# Reading a minibinder interface, one change at a time

The target is a VCBS repeat-containing protein from Nitrospirota, possibly a single domain of it: MLRTFFLLSMPWLCLSACINTEPPSNPFREPVNYAVGESPSHMVVADLNADAAVDIIIANSQDNNISILFGKNDGSFPNIRTLKTGRQPRWVVAGDFNEDQKIDLGVVNNGGDNIVILLNQGGGNFLKSMRIKTKRSPQSATVNDFNGDGHLDIAIVSRFDYLLILLGDGSGRFKRKKEIDTGAIPTDIISGDFNGNGLIDLLTANNGTPSSDLLFFWGKGDGNFVEGTHYRTGMNPLAVITADFNKDSYPDLLAVNGMGDSLTLFVSNAEGKGFEKVSDFGADGGPTSVIAHDFNGDTLLDLVVTNTRSSNISYLTGKKDGRFNHPPLNLYTGKAPFYVVTGDFNQDGRMDIAVTNNNEASLSVLLAKNADF

The starting binder is a helical minibinder of 64 residues: DKHEEVSELINEIFKLIKKGKPKDFDKIKKLYNVAKKIIKTHGGFNPQVKEEMEYFKDYLKKKK

Predicted starting complex, target first:
Amino acid sequence: MLRTFFLLSMPWLCLSACINTEPPSNPFREPVNYAVGESPSHMVVADLNADAAVDIIIANSQDNNISILFGKNDGSFPNIRTLKTGRQPRWVVAGDFNEDQKIDLGVVNNGGDNIVILLNQGGGNFLKSMRIKTKRSPQSATVNDFNGDGHLDIAIVSRFDYLLILLGDGSGRFKRKKEIDTGAIPTDIISGDFNGNGLIDLLTANNGTPSSDLLFFWGKGDGNFVEGTHYRTGMNPLAVITADFNKDSYPDLLAVNGMGDSLTLFVSNAEGKGFEKVSDFGADGGPTSVIAHDFNGDTLLDLVVTNTRSSNISYLTGKKDGRFNHPPLNLYTGKAPFYVVTGDFNQDGRMDIAVTNNNEASLSVLLAKNADF
Amino acid sequence: DKHEEVSELINEIFKLIKKGKPKDFDKIKKLYNVAKKIIKTHGGFNPQVKEEMEYFKDYLKKKK
Repeated sequence: MLRTFFLLSMPWLCLSACINTEPPSNPFREPVNYAVGESPSHMVVADLNADAAVDIIIANSQDNNISILFGKNDGSFPNIRTLKTGRQPRWVVAGDFNEDQKIDLGVVNNGGDNIVILLNQGGGNFLKSMRIKTKRSPQSATVNDFNGDGHLDIAIVSRFDYLLILLGDGSGRFKRKKEIDTGAIPTDIISGDFNGNGLIDLLTANNGTPSSDLLFFWGKGDGNFVEGTHYRTGMNPLAVITADFNKDSYPDLLAVNGMGDSLTLFVSNAEGKGFEKVSDFGADGGPTSVIAHDFNGDTLLDLVVTNTRSSNISYLTGKKDGRFNHPPLNLYTGKAPFYVVTGDFNQDGRMDIAVTNNNEASLSVLLAKNADF
Repeated sequence: DKHEEVSELINEIFKLIKKGKPKDFDKIKKLYNVAKKIIKTHGGFNPQVKEEMEYFKDYLKKKK
């Protein structure tokens, strides 16, 4: 009994499990919290006032406004502005929509069934220029040049299984295209060249019945799309990101399954020819958002995941094969963290993070620790 | 599990609302009340589920 315990059971299993069950070292400093509006959800980073400091824009869904946090290059956000935008803002996009070299905003108002275009008049002072009706309950949006005309366009997904394309004309105005029926309940959308043909494609995350998936829409280069392949996820995907996780130079996919309590990793099989599910893994309860970056300096992409139900974030270090080490390091930022972004908020060359705490009306900013020299 | 059951109920409600047939109003209300009870009893649902349920609540208040 003791011999079996010594050789095969407790010491060896404990040592092996301790090596595999130890969380990574914390790459972040203690959170600094900022008061924002009620139910902060999505956020975006940009330089809105041309001071080279990264600013943060947050949708406060229960206050029907956005918060704009103007950064200082020391990692602090001393100037916070609030701007009414519409009912239940859910998503914010940023871009130079009128080509005046100032970053403008598009605010997706879920409760108002619209997107509001805010043109930057300089110094982060915004003028509402358009209120564009969407389909019911818009959730997420992405910005790209979908028709190759050099002007930024917007793609918006709505919970009633619609995808809407807004074509920009470079003046800050947009024209609706005929909407596309997605056949599912989309929760997120991203854009990029996913098949390597030089044309901008779309990828939606869908809470479908009986199963949830990712769905490609292959761009034709003229603002029209062709429905592509479905890739099954876990239950209720709330986010999808792309990155080269296995260093083969092709973008891979990572879906965040909120009700499935999991993330799903898909790796590219070939040069945009398709994807293969290679991993389902957990972080903690009710994940809602994820970012990827090399936080520990080993050249492998690491993850930070917001776990809304368990009220923490998870830090997972990457592996050479594109998978992730376990267990995660779990950190508290506030109640029900919902969305996470990266930025170099103190201009020290290391990427920091910011997290919205949906049940606390706060933003947490976590600066990266200094490198050991 | 109860999270999958709620997801299926929500998806069915969205499908019925999209069809927009007046005869489906009572069915939507029934499904909404089942989902609402499960959510209250079991907890642990993310904010997006709350947003969907608020949307359905508002839909059911409107006269059809």

The site is built largely from target loops and strands. The binder's first helix lies along the target's Met235, Met259, Ile185 and Phe160, while its third reaches Phe338, Gln139, Arg90 and Arg159. All structures and binding effects here are computed, not measured. Every change is made to the binder and judged against the running best.

## 1. Positions 47, 49 and 51

What happens to binding with proline 47 to glutamate, valine 49 to threonine and glutamate 51 to glutamine? It is predicted to weaken.

In the third helix, Pro47 rests against the target's Thr308, Phe338 and Asn358, Val49 grazes Met259, and Glu51 pairs with Arg90. The new design has no reliable placement. A charge may suit the Phe338 surface poorly, but the changes cannot be separated.

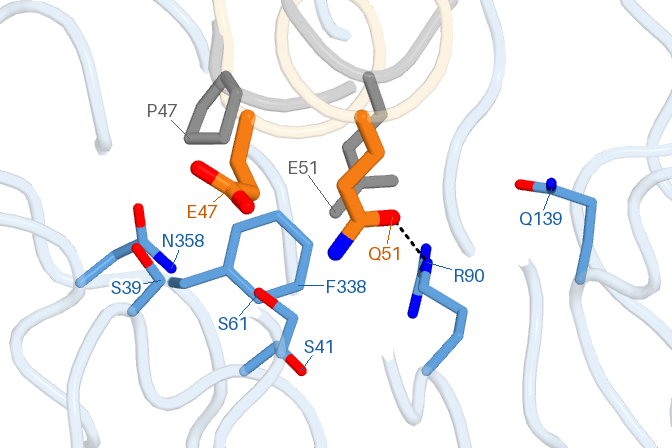
Proline 47 to glutamate and glutamate 51 to glutamine near the target's Phe338 and Arg90, with old side chains gray, new ones orange and target residues blue. These views use one predicted model apiece and draw its polar contacts as dashes; the text counts only contacts that most of the models share.

## 2. Position 15

Is lysine 15 to arginine enhancing, neutral or detrimental? Neutral, by prediction.

This first-helix position keeps its positive charge, and neither side chain holds a steady target contact. Elsewhere, the binder's Gln48 gains contact with the target's Arg159.

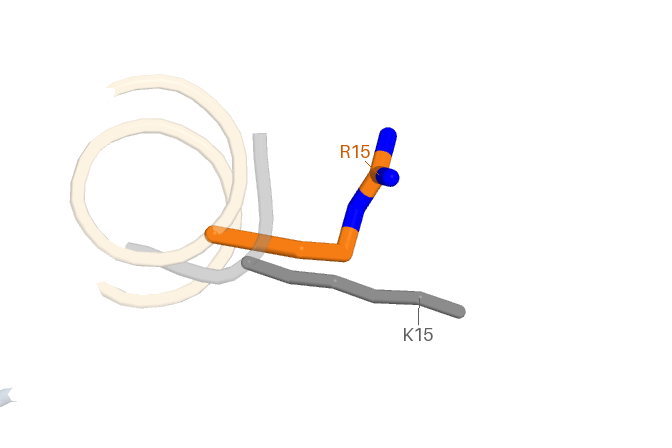
Lysine 15 to arginine, with no target residue close enough to draw.

## 3. Position 4

Does glutamate 4 to arginine impair binding? No, modeled binding stays about level.

Both side chains lie against the target's Met235 from early in the first helix. Their carbon stems probably matter more than their opposite charges.

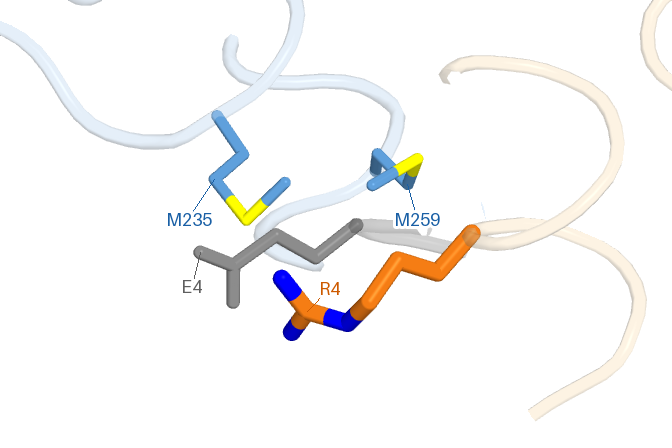
Glutamate 4 to arginine beside the target's Met235 and Met259.

## 4. Position 11

True or false: asparagine 11 to histidine boosts affinity? False; predicted affinity hardly moves.

Midway along the first helix, Asn11 touches the target's Ile185 and hydrogen-bonds to Thr209. Histidine keeps both and adds bonds to Asn207, perhaps only replacing bonds that water already supplies.

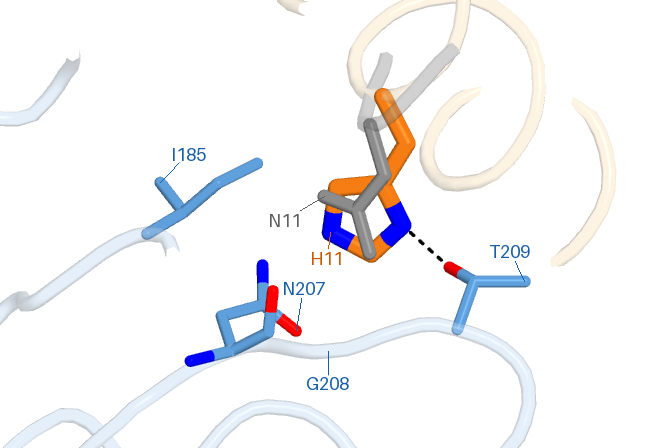
Asparagine 11 to histidine among the target's Ile185, Asn207, Gly208 and Thr209.

## 5. Position 6

What does valine 6 to alanine do to binding? Very little, in the model.

Neither residue steadily touches the target from this first-helix position, so trimming it removes no interface. The binder's Phe45 picks up the target's Met259 without evident benefit.

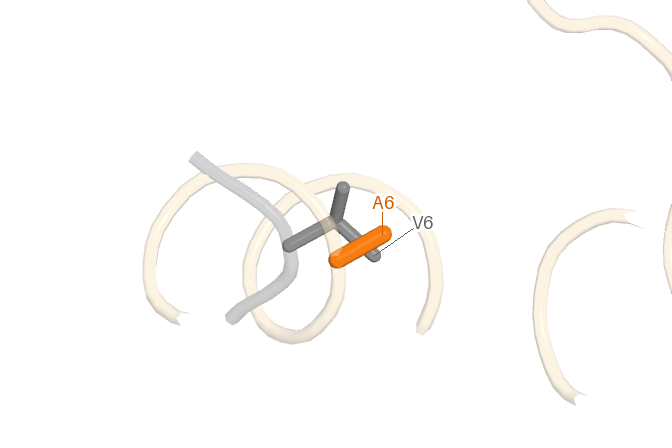
Valine 6 to alanine, with no target residue near enough to show.

## 6. Positions 17 and 18

How would you classify isoleucine 17 to valine with lysine 18 to phenylalanine? As detrimental to predicted affinity.

Late in the first helix, Ile17 contacts the target's Arg136 and Phe160, while Lys18 lies against Tyr162 and forms salt bridges with Asp161 and Asp181. The new binding arrangement is uncertain, but phenylalanine cannot balance those acids, a plausible cost.

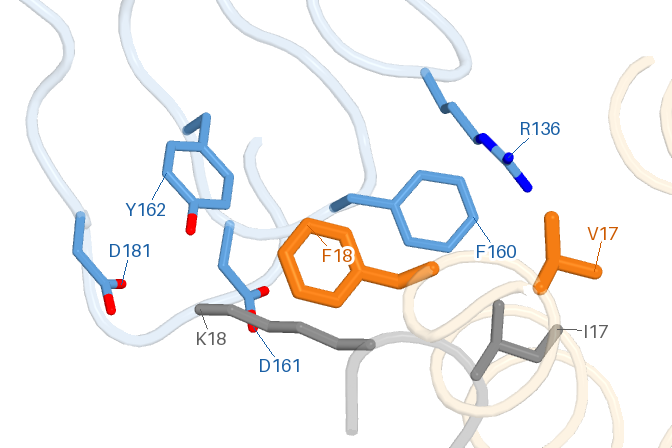
Isoleucine 17 to valine and lysine 18 to phenylalanine near the target's Phe160, Asp161 and Asp181.

## 7. Position 55

Does tyrosine 55 to valine hurt binding? No, binding is expected to hold.

From the third helix, tyrosine covers the target's Arg136, Ser137 and Phe160. Valine retains the latter two, suggesting that a smaller nonpolar group suffices.

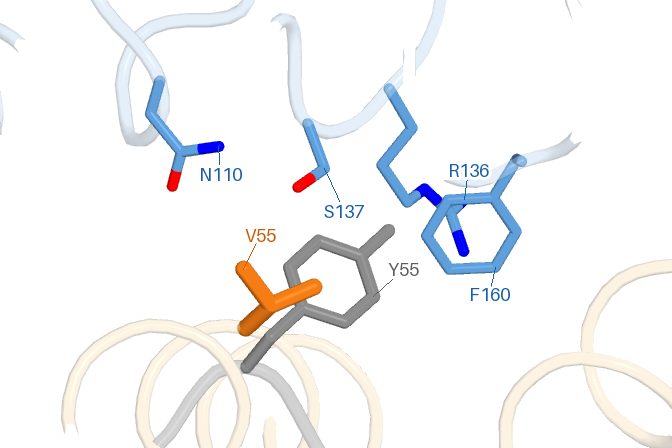
Tyrosine 55 to valine beside the target's Arg136, Ser137 and Phe160.

## 8. Positions 4 and 18

True or false: glutamate 4 to aspartate with lysine 18 to phenylalanine raises affinity? False; computed affinity drops.

Aspartate offers less reach toward the target's Met235, and phenylalanine removes the charge facing Asp161 and Asp181. The model cannot settle on a placement. Phe18 also appears in design 6, making it the likelier cause, though it is never tested alone.

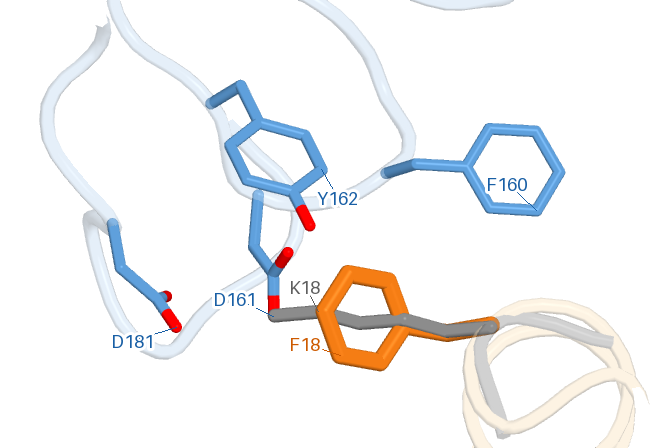
Lysine 18 to phenylalanine, laid onto the earlier pose, near the target's Asp161, Tyr162 and Asp181.

## 9. Positions 14 and 51

What follows from phenylalanine 14 to leucine with glutamate 51 to aspartate? Predicted binding is about unchanged.

Leu14, in the first helix, keeps the target's Arg159 and Phe160 but loses Ile185. Asp51 trades the Arg90 salt bridge for hydrogen bonds to the target's Ser61, Gln62 and Gln88, and the binder's Lys50 bonds to the target's Asn358. Gains and losses may cancel.

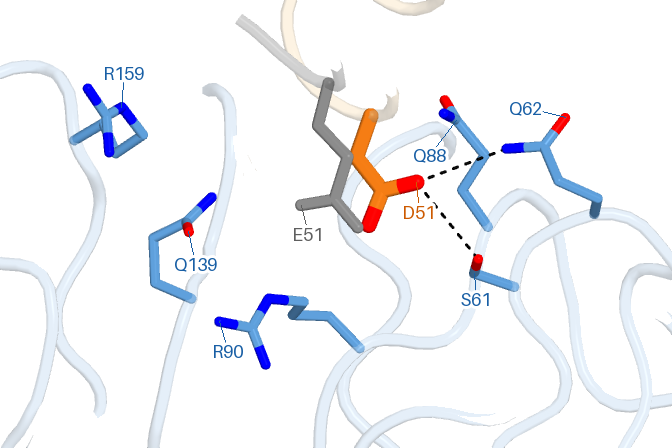
Glutamate 51 to aspartate among the target's Ser61, Gln62, Gln88 and Arg90.

## 10. Positions 11 and 51

Is asparagine 11 to isoleucine with glutamate 51 to glutamine enhancing, neutral or detrimental? Enhancing, the model predicts, and both changes enter the running best.

Ile11 gives up the hydrogen bond to the target's Thr209 and nestles against Ile185 and Gly208, plausibly burying more nonpolar surface. Gln51 replaces the Arg90 salt bridge with a hydrogen bond and also touches Asn110. The binder's Glu52 loses some packing against the target's Arg159. Either change could supply the gain.

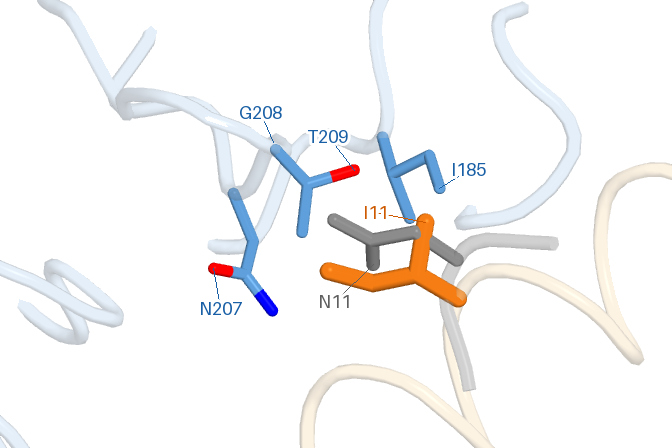
Asparagine 11 to isoleucine near the target's Ile185, Gly208 and Thr209.

## 11. Positions 15, 18 and 47

Do lysine 15 to glycine, lysine 18 to glutamate and proline 47 to leucine impair binding? Yes, predicted binding suffers badly.

Lys15 only brushes the target's Thr209, but glycine can loosen a helix. Glu18 would bring negative charge to the target's Asp161 and Asp181, and Leu47 replaces the compact ring against Phe338. With no dependable pose, these explanations remain guesses.

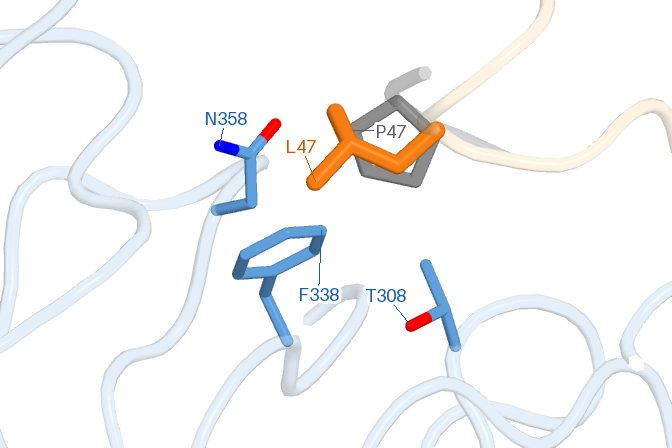
Proline 47 to leucine beside the target's Thr308, Phe338 and Asn358.

## 12. Positions 7 and 48

True or false: serine 7 to isoleucine with glutamine 48 to lysine boosts affinity? False; modeled affinity falls sharply.

Ser7, in the first helix, meets the target's Met259. Gln48, in the third, bonds to the target's Gln139 and rests on Leu238. The new complex is uncertain; lysine might be repelled by the target's Arg90 and Arg159, or isoleucine might crowd its spot.

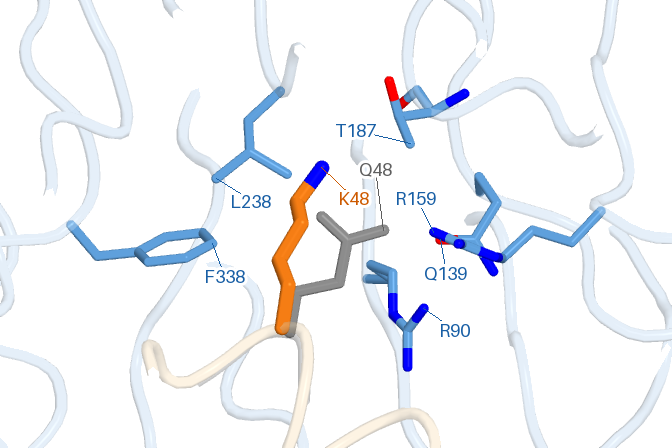
Glutamine 48 to lysine among the target's Arg90, Gln139, Arg159 and Leu238.

## 13. Position 52

What does glutamate 52 to aspartate mean for binding? It is predicted to become much stronger, and this design becomes the running best.

Both acids form a salt bridge from the third helix to the target's Arg159. With aspartate, the binder's Gln48 and Val49 gain contact with the target's Arg159 and Met259, respectively. One carbon fewer may let the helix sit more snugly.

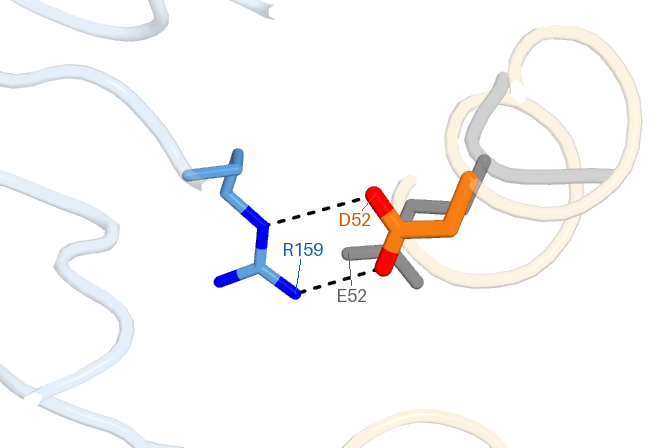
Glutamate 52 to aspartate facing the target's Arg159.

## 14. Positions 15 and 54

How does lysine 15 to arginine with glutamate 54 to serine rate? Neutral for computed affinity, so neither change is kept.

In the running best, Lys15 hydrogen-bonds to the target's Thr209, which arginine merely skims. Ser54, in the third helix, turns a glancing contact with the target's Gln88 into a hydrogen bond. The exchange looks even.

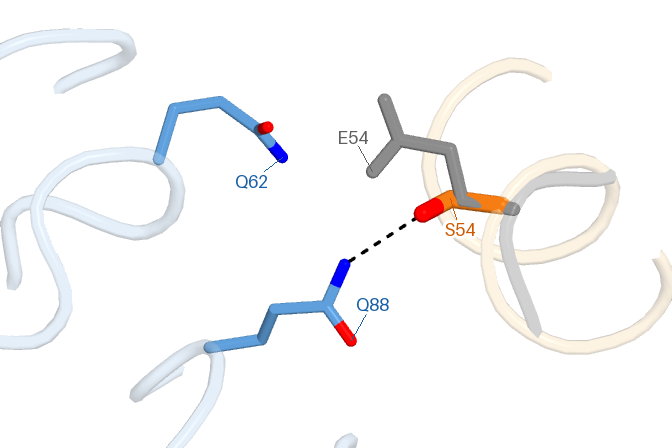
Glutamate 54 to serine near the target's Gln62 and Gln88.

## 15. Positions 14, 18 and 48

Do phenylalanine 14 to tyrosine, lysine 18 to alanine and glutamine 48 to threonine weaken binding? Yes, the predicted loss is large.

Tyr14 preserves the ring's contacts. Ala18, however, loses the target's Asp161, Asp181 and Tyr162, while Thr48 keeps Leu238 but loses Gln139 and Arg159. The two shortened side chains are the likely causes.

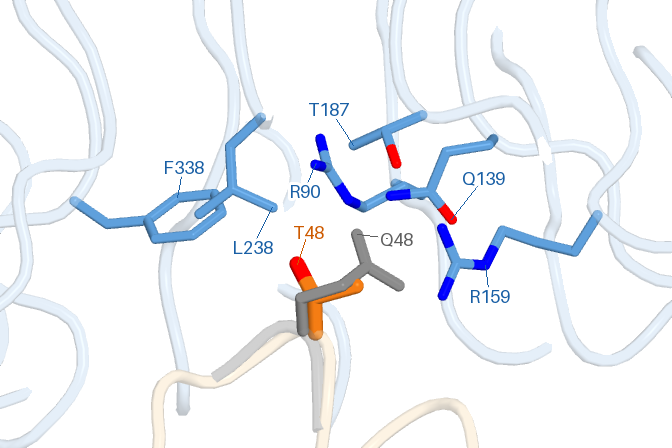
Glutamine 48 to threonine near the target's Gln139, Arg159 and Leu238.

## 16. Positions 7, 15 and 62

True or false: serine 7 to asparagine, lysine 15 to arginine and lysine 62 to glutamate together raise affinity? True; predicted affinity rises, and all three are kept.

Asn7 bonds to the target's Asn207 and leans on Met235 and Met259, which serine here only grazes. Arg15 gives up the bond to the target's Thr209. At the third helix's end, Glu62 makes no steady contact but removes a positive charge near the target's Arg87. Since Arg15 was neutral earlier, positions 7 and 62 are the likelier contributors.

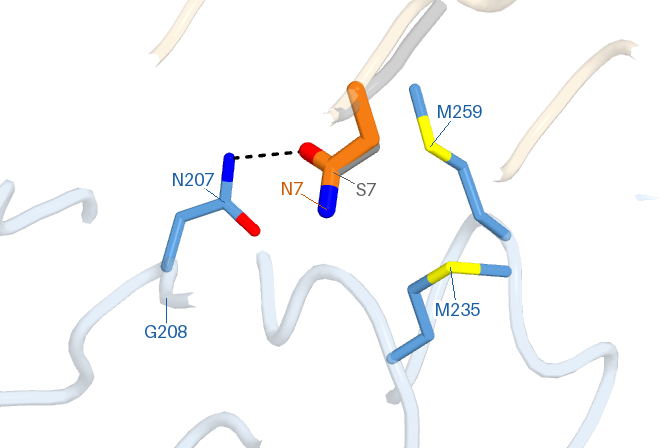
Serine 7 to asparagine among the target's Asn207, Met235 and Met259.

## What this target wants

Design 16 is the overall best, with a confidently modeled interface and far stronger predicted binding than the start: DKHEEVNELIIEIFRLIKKGKPKDFDKIKKLYNVAKKIIKTHGGFNPQVKQDMEYFKDYLKEKK

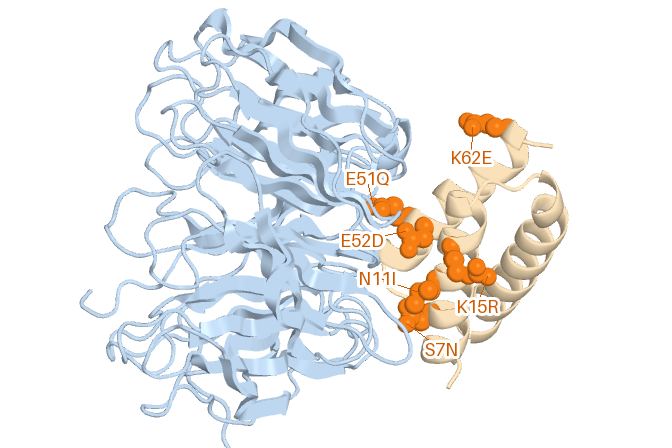
The final complex, with the target pale blue, the binder pale orange and side chains that differ from the start as orange spheres.

On the binder's first helix, the predictions favor Asn7 bonding to the target's Asn207, nonpolar side chains at 11 and 14 over its Ile185 and Phe160, and Lys18 facing its Asp161 and Asp181. On the third, they favor compact Pro47 against the target's Phe338 and neutral glutamines at 48 and 51 beside its Gln139 and Arg90. The clearest single preference is short, acidic Asp52 against the target's Arg159; most others are inferred from combined changes.

Binder positions 4, 6, 15 and 55 appear to tolerate some variation. The predictions argue against removing the positive charge at 18, replacing Pro47 or Gln48, and placing lysines near the target's arginines.